# Nanobody variants against a DUF427 domain-containing protein

The nanobody covers a surface of strands and adjoining loops on a DUF427 domain-containing protein from Phyllobacteriaceae. Its CDR2 lies on a largely aromatic patch and meets the backbone of a strand, while CDR3 reaches across acidic loop residues to a second group of aromatic side chains. All structures and binding changes described here are computed predictions, and none has been checked by measurement.

Target sequence: MQPLAVNSAGRPGALTITPFDGAVTVRFSDAIIASSERAKVLYEEGHDPVFYIPFDDIYFEFLEKTNTTTRSSLKGTASYWRVQAVGGAADDFMWAYETPDTPALAIACHGAFDPDKARIDADPAEDKRHTPHIPE

Starting nanobody: QLQLVESGGGLVQAGGSMRLSCAASGSISNGNMGWHRQAPGKQRELVAAIISGAPFYDDSVKGRFTISRDNTKNTVYLQMNSLKVEDTAVYYCARNRVRPDYSIFYWGQGTQVTVSS

The predicted pose of the binder on its target:
């Protein structure tokens, strides 16, 4: 992979964080873990978009912070939570950058969820102007 | 383990339309799915994705391309309208597993789209 002519170290726009206009719901088993109309979308080169949900919209009674951490060169250190609800549990269910590095400051106090473990449903606010066709 | 097979590519004149299909060997109903493309001499780039049920598009294709998914057929589609020569590329279907500091992609084999002027 070749970096752009504007070098990747200190490159503006290596991360873009924008509000999501719509609702995002996170479920595990039959429990709602998060429900928000204030989610953000993180765009990072080489990655697909990721939803980040403010902590105020997360039901932490289902979550337990663990000792697992990982490091991102652009975002800082991610902390992890496991989920436990009636009918199940899963490790590394949510992560968050509690003290994010400068490019990721907009997702401070926001959590992201593993889509292989969580049922995440996002509903854009757009209604009639944009109707994607689903072939039968 | 998951296998993705693209189809529907070929030669088309500029201004034309084409629909790509991506058949998955397993359920995709709860996964993030997308279309990426790689033009000769360029890096593979995201074109469109369905993330948690919501569609996202690169600015270069907004208004021209539509991504959709049929969970009963485990198939993802990319409807491409108003095609330009610049859209010439190999198009890859992908399933993405997101981690905080990297992504794990499961790729299809790719299908060639060639737009002639």
């Amino acid at each position: 992979m070749q970096p752009l002519a504007v070098n990747s170290a200190g490159r503006p726009g290596a991360l873009t964080i924008t509000p999501f206009d719509g609702a995002v719901t996170v479920r595990f088993s039959d429990a709602i873990i998060a429900s928000s109309e204030r989610a953000k979308v993180l765009y990072e080169e080489g990655h697909d978009p990721v939803f980040y949900i403010p902590f105020d919209d997360i039901y932490f009674e289902f979550l337990e912070k663990t000792n697992t951490t990982t490091r991102s060169s652009l975002k800082g250190t991610a902390s992890y939570w496991r989920v436990q609800a009636v009918g199940g549990a899963a490790d590394d269910f949510m992560w968050a950058y509690e003290t994010p590095d400068t490019p990721a400051l907009a997702i401070a106090c926001h959590g992201a969820f593993d889509p292989d473990k969580a049922r995440i449903d996002a509903d854009p606010a757009e209604d009639k102007r944009h109707t994607p066709h689903i072939p039968e | 383990q998951l296998q993705l097979v693209e189809s529907g590519g070929g030669l088309v004149q500029a201004g034309g339309s084409m629909r790509l299909s991506c058949a998955a060997s397993g359920s995709i109903s709860n996964g993030n799915m997308g279309w990426h493309r790689q033009a000769p001499g360029k890096q593979r780039e995201l074109v469109a994705a369905i993330i948690s049920g919501a569609p996202f598009y690169d600015d270069s294709v907004k208004g021209r391309f539509t991504i959709s998914r049929d969970n009963t057929k485990n198939t993802v589609y990319l409807q491409m309208n108003s095609l330009k020569v610049e859209d010439t590329a190999v198009y890859y279907c992908a399933r993405n597993r997101v981690r905080p500091d990297y992504s794990i992609f499961y790729w299809g084999q790719g299908t060639q789209v060639t737009v002639s002027s």

Residues are numbered sequentially along each chain, not by an antibody scheme. Each variant is made from, and compared with, the best design so far, called the parent.

## S52V

S52V, in CDR2, is predicted to diminish binding sharply. The binder's Ser52 rests against target Phe51 and Ile120 and forms a backbone-to-backbone hydrogen bond with Ala122. The valine variant has no reliable placement on the target, so the cause is uncertain, but a branched side chain may hinder this close approach of backbones.

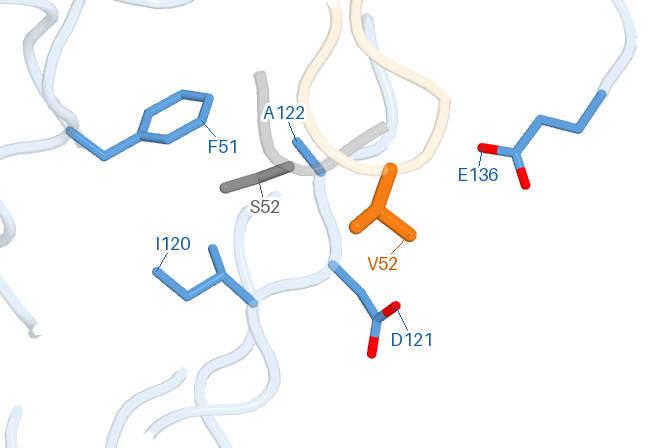
S52V, with the old side chain in gray, the new one in orange, and target residues including Phe51, Ile120 and Ala122 in blue. Throughout, dashed lines are the polar contacts of just the one model drawn; the text counts only contacts that most of the models share.

## F105H

In CDR3, F105H is predicted to be neutral. Phe105 lies against target Asp48, whereas histidine hydrogen-bonds to it and the binder shifts. The polar contact seems to be an even trade for the packing, and the parent is kept.

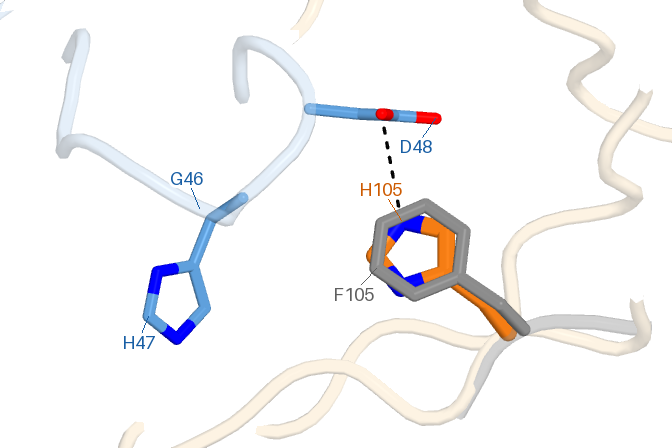
F105H beside target Gly46, His47 and Asp48.

## F105S

F105S leaves computed binding about level and is not carried forward. Serine keeps no steady contact with the target, and the binder repositions. Losses, including the salt bridge from its Arg95 to target Asp116, may be offset by gains such as a hydrogen bond from its Asn96 to target Asp48 involving the backbone.

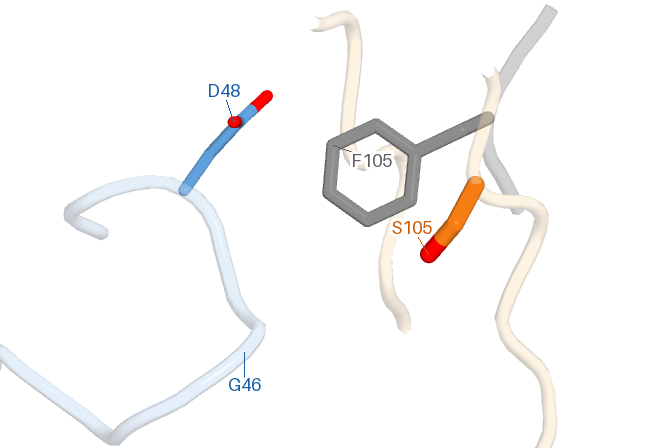
F105S with target Gly46 and Asp48.

## N96Y

The CDR3 substitution N96Y comes out far behind in the prediction. Asn96 both touches and hydrogen-bonds to target Asp48, and with tyrosine no dependable complex emerges. The large ring probably cannot fit where the short amide meets the carboxylate.

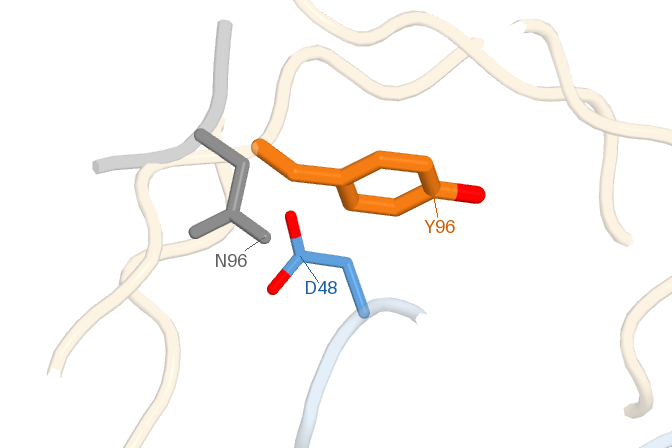
N96Y next to target Asp48.

## P100I

With P100I, in CDR3, computed binding goes down steeply. Pro100 sits against target Tyr80 and Trp95 and makes backbone hydrogen bonds to Lys75 and Tyr97. The variant cannot be placed with confidence; isoleucine's branched bulk may push the loop away from these partners.

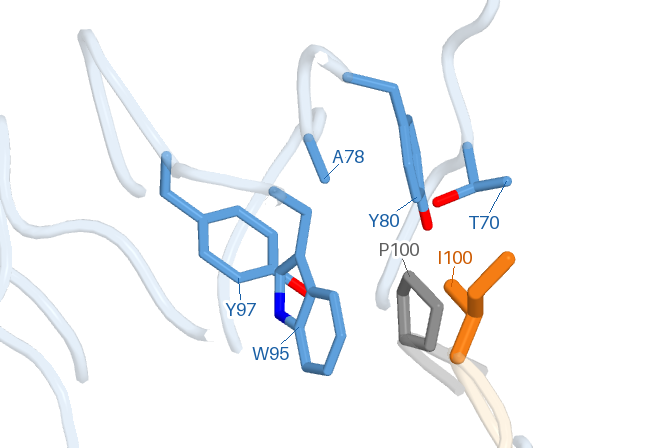
P100I among target Tyr80, Trp95 and Tyr97.

## F56M

F56M, in CDR2, is predicted to be strongly deleterious. Phe56 nestles in a hydrophobic pocket formed by target Phe20, Val41, Tyr43, Pro49 and Phe51. Methionine leaves the binding mode unresolved, which suggests that a flexible nonpolar chain cannot replace a flat ring among these aromatics.

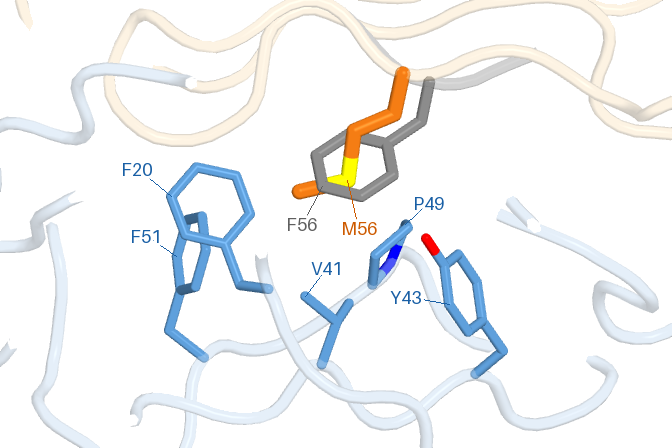
F56M with target Phe20, Val41, Tyr43, Pro49 and Phe51.

## F56I

The F56I variant is predicted to bind far worse, and it too lacks a well-defined position on the target. Isoleucine is hydrophobic, but shorter than phenylalanine and branched near the backbone. The pocket appears to select for shape and reach as well as hydrophobicity.

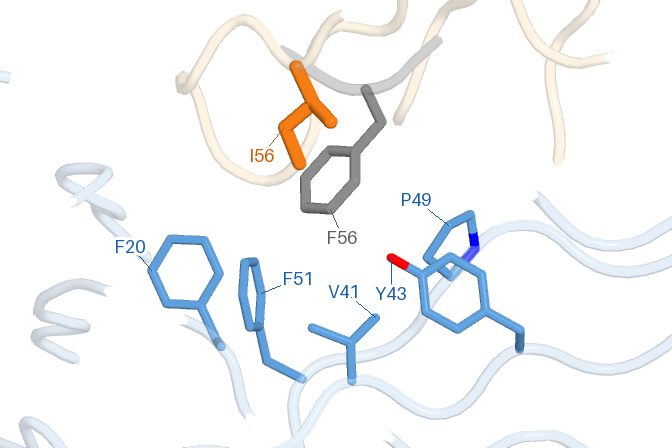
F56I amid target Phe20, Val41, Tyr43, Pro49 and Phe51.

## S103G

S103G, in CDR3, is predicted to diminish binding. Ser103 only grazes target Gly46, His47 and Asp48, yet the glycine variant yields no trustworthy complex. Such light contacts do not explain the loss, although glycine may make the loop too flexible.

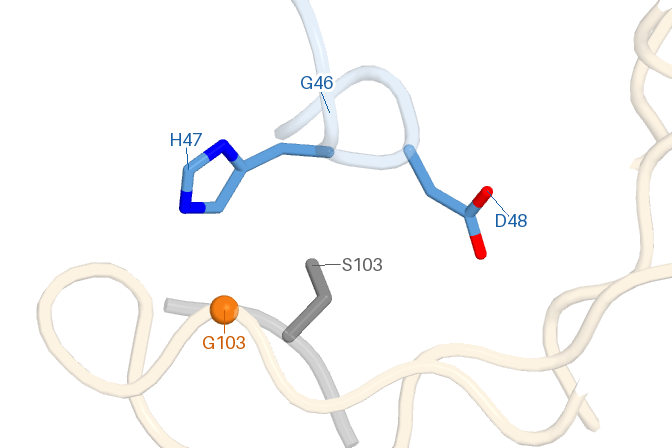
S103G near target Gly46, His47 and Asp48.

## S52N

Computed binding goes far down with S52N. No convincing arrangement replaces the one in which serine meets target Phe51, Ile120 and the Ala122 backbone. Since polar asparagine and nonpolar valine both fare badly, fit probably matters more than polarity here.

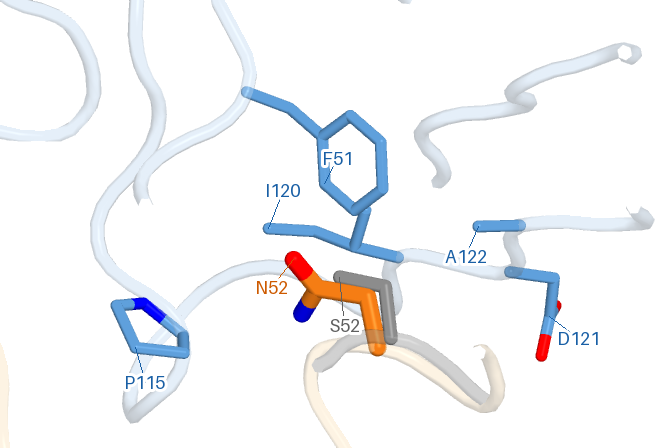
S52N with target Phe51, Ile120 and Ala122.

## I51Y

I51Y, in CDR2, is predicted to be highly deleterious. Ile51 makes nonpolar contact with target Pro49 and Phe51, which also line the pocket for the binder's Phe56. The tyrosine variant's placement is uncertain, and its longer, hydroxyl-tipped side chain may overfill this shared surface.

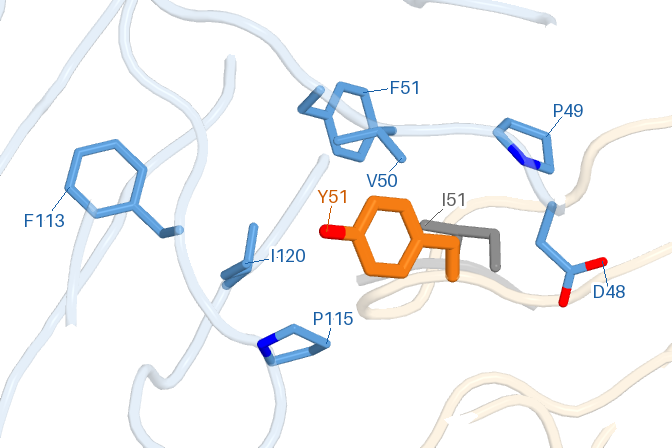
I51Y and nearby target residues, including Pro49 and Phe51.

## D101I

The CDR3 variant D101I comes out behind in the prediction. Asp101 lies against target Ser72, and isoleucine gives no reliable bound structure. That contact alone says little about why, though a hydrophobic side chain may be ill suited to a polar neighbor.

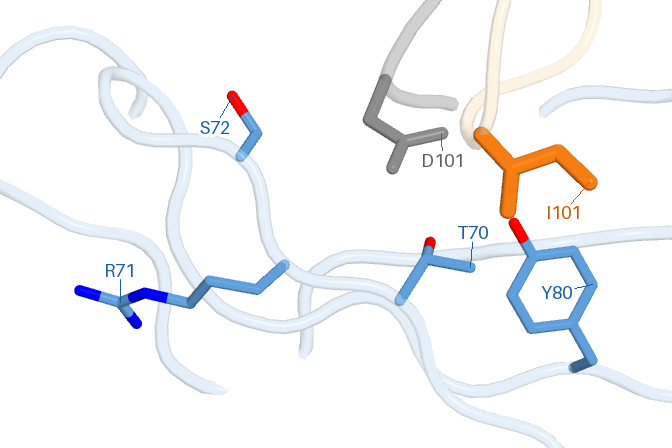
D101I near target Thr70, Arg71, Ser72 and Tyr80.

## Y102R

Y102R, in CDR3, is predicted to boost binding greatly. Tyrosine and arginine each only brush target His47, so direct contacts do not account for the gain. The binder shifts, however, bringing its framework Leu46 against target Pro49, and the added positive charge may complement the site's acidic residues. This variant becomes the parent.

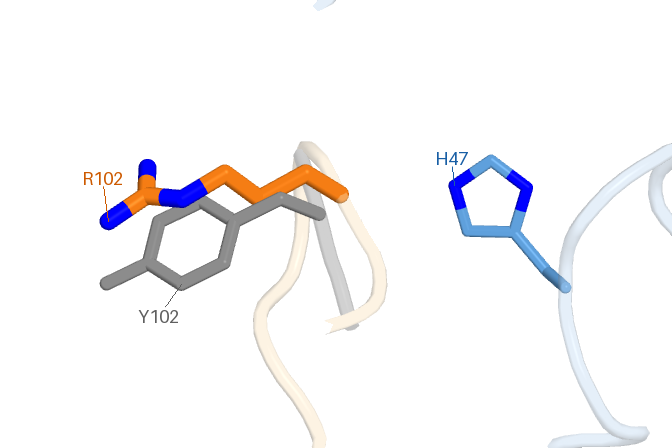
Y102R beside target His47.

## P100A

P100A, made on the Y102R parent, is predicted to be beneficial. Alanine gives up proline's contact with target Tyr80 but keeps Trp95 and the backbone hydrogen bonds to Lys75 and Tyr97. The binder's Phe105 also gains contact with target His47. Taken with P100I, this suggests that a compact side chain lets the backbone settle against its partners. The substitution is carried forward.

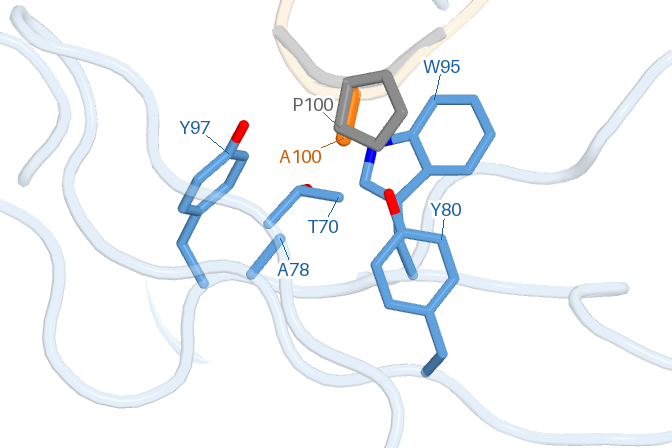
P100A among target Tyr80, Trp95 and Tyr97.

## S103K

S103K comes out about even in the prediction. In this parent Ser103 rests against target His47, and lysine extends the contact to Gly46. Elsewhere, the binder's Arg99 gains a salt bridge to target Asp114, and its Asp101 meets target Thr70. The added contacts bring no clear computed benefit, so serine stays.

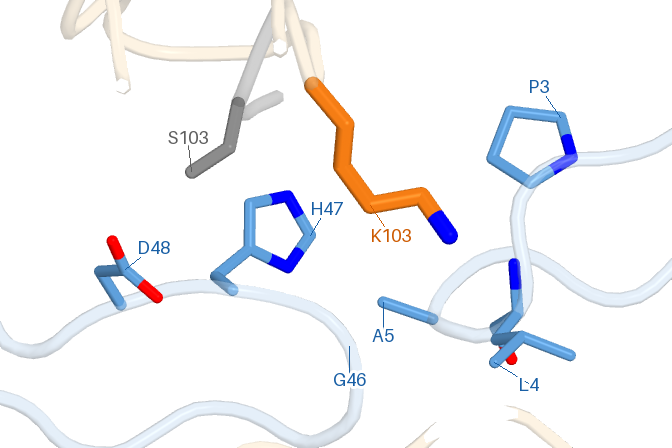
S103K with target residues including Gly46, His47 and Asp48.

## S52Y

The S52Y variant is predicted to bind worse. Tyrosine retains serine's contacts and adds target Pro115 and Asp121, while the binder's Arg99 forms salt bridges with target Asp114 and Asp116. These contacts do not explain the decline. Every replacement tried here is larger than serine, so crowding is plausible, but size cannot be the whole story because tyrosine, on a different parent, costs less than valine or asparagine.

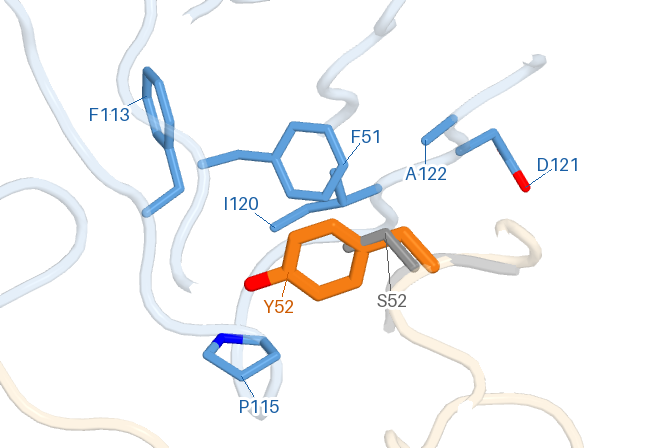
S52Y with target Phe51, Pro115, Ile120, Asp121 and Ala122.

## G53N

With G53N, in CDR2, computed binding goes up. Glycine scarcely reaches target Ala122, whereas asparagine makes a backbone-to-backbone hydrogen bond with it and also hydrogen-bonds to Asp123. Nearby packing rearranges: the binder's Ser52 trades target Phe51 and Ile120 for Asp121, its Ala49 replaces Ile51 against target Pro49, and its Leu46 meets target Asp48. Better hydrogen bonding along the target strand probably underlies the gain, and this variant becomes the parent.

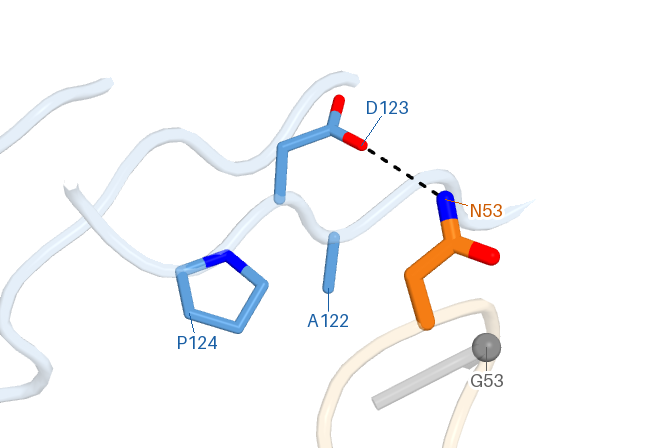
G53N alongside target Ala122, Asp123 and Pro124.

## F56N

F56N is predicted to be severely deleterious. Asparagine loses all of phenylalanine's pocket contacts and touches target Val6 instead. The binder shifts and forms new hydrogen bonds, but its framework His36 and Leu46 lose their contacts at target Asp48 and Pro49. As with methionine and isoleucine, the missing aromatic ring is the likely cause, and the parent is retained.

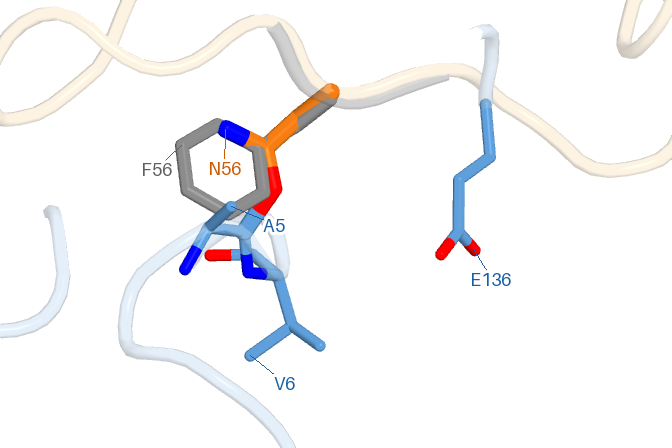
F56N, with the old binder overlaid on the new pose, near target Ala5, Val6 and Glu136.

## Y102R, P100A and G53N together

The top-ranked design carries Y102R, P100A and G53N. It is predicted to bind far better than the starting nanobody, and its interface is modelled with confidence.

Final nanobody: QLQLVESGGGLVQAGGSMRLSCAASGSISNGNMGWHRQAPGKQRELVAAIISNAPFYDDSVKGRFTISRDNTKNTVYLQMNSLKVEDTAVYYCARNRVRADRSIFYWGQGTQVTVSS

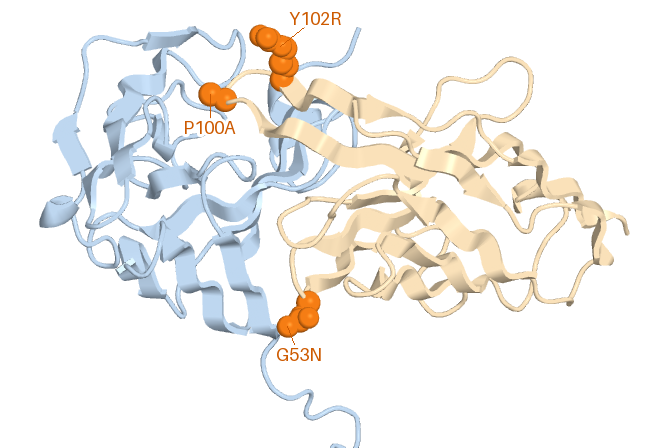
The whole final complex, with the target in pale blue, the binder in pale orange and the side chains that differ from the start as orange spheres.

## What this target wants from a binder

In CDR2, the predictions favor phenylalanine at position 56 to fill the target's aromatic pocket, with isoleucine at 51 beside it. They favor a small serine at 52 and asparagine at 53, which hydrogen-bond to the target strand carrying Ala122 and Asp123.

In CDR3, they favor asparagine at 96 against target Asp48, a compact alanine at 100 against target Trp95, and aspartate at 101. Arginine at 102 gives the largest predicted gain despite little direct contact. The binder's Arg95, Arg97 and Arg99 pair with target Asp116 or Asp114 in the final model, though no variant tests them. Position 105 tolerates histidine or serine, and 103 tolerates lysine.

The predictions disfavor removing the ring at 56, adding bulk at 51, 52, 96 or 100, and placing isoleucine at 101 or glycine at 103. Extra contacts alone do not ensure better computed binding.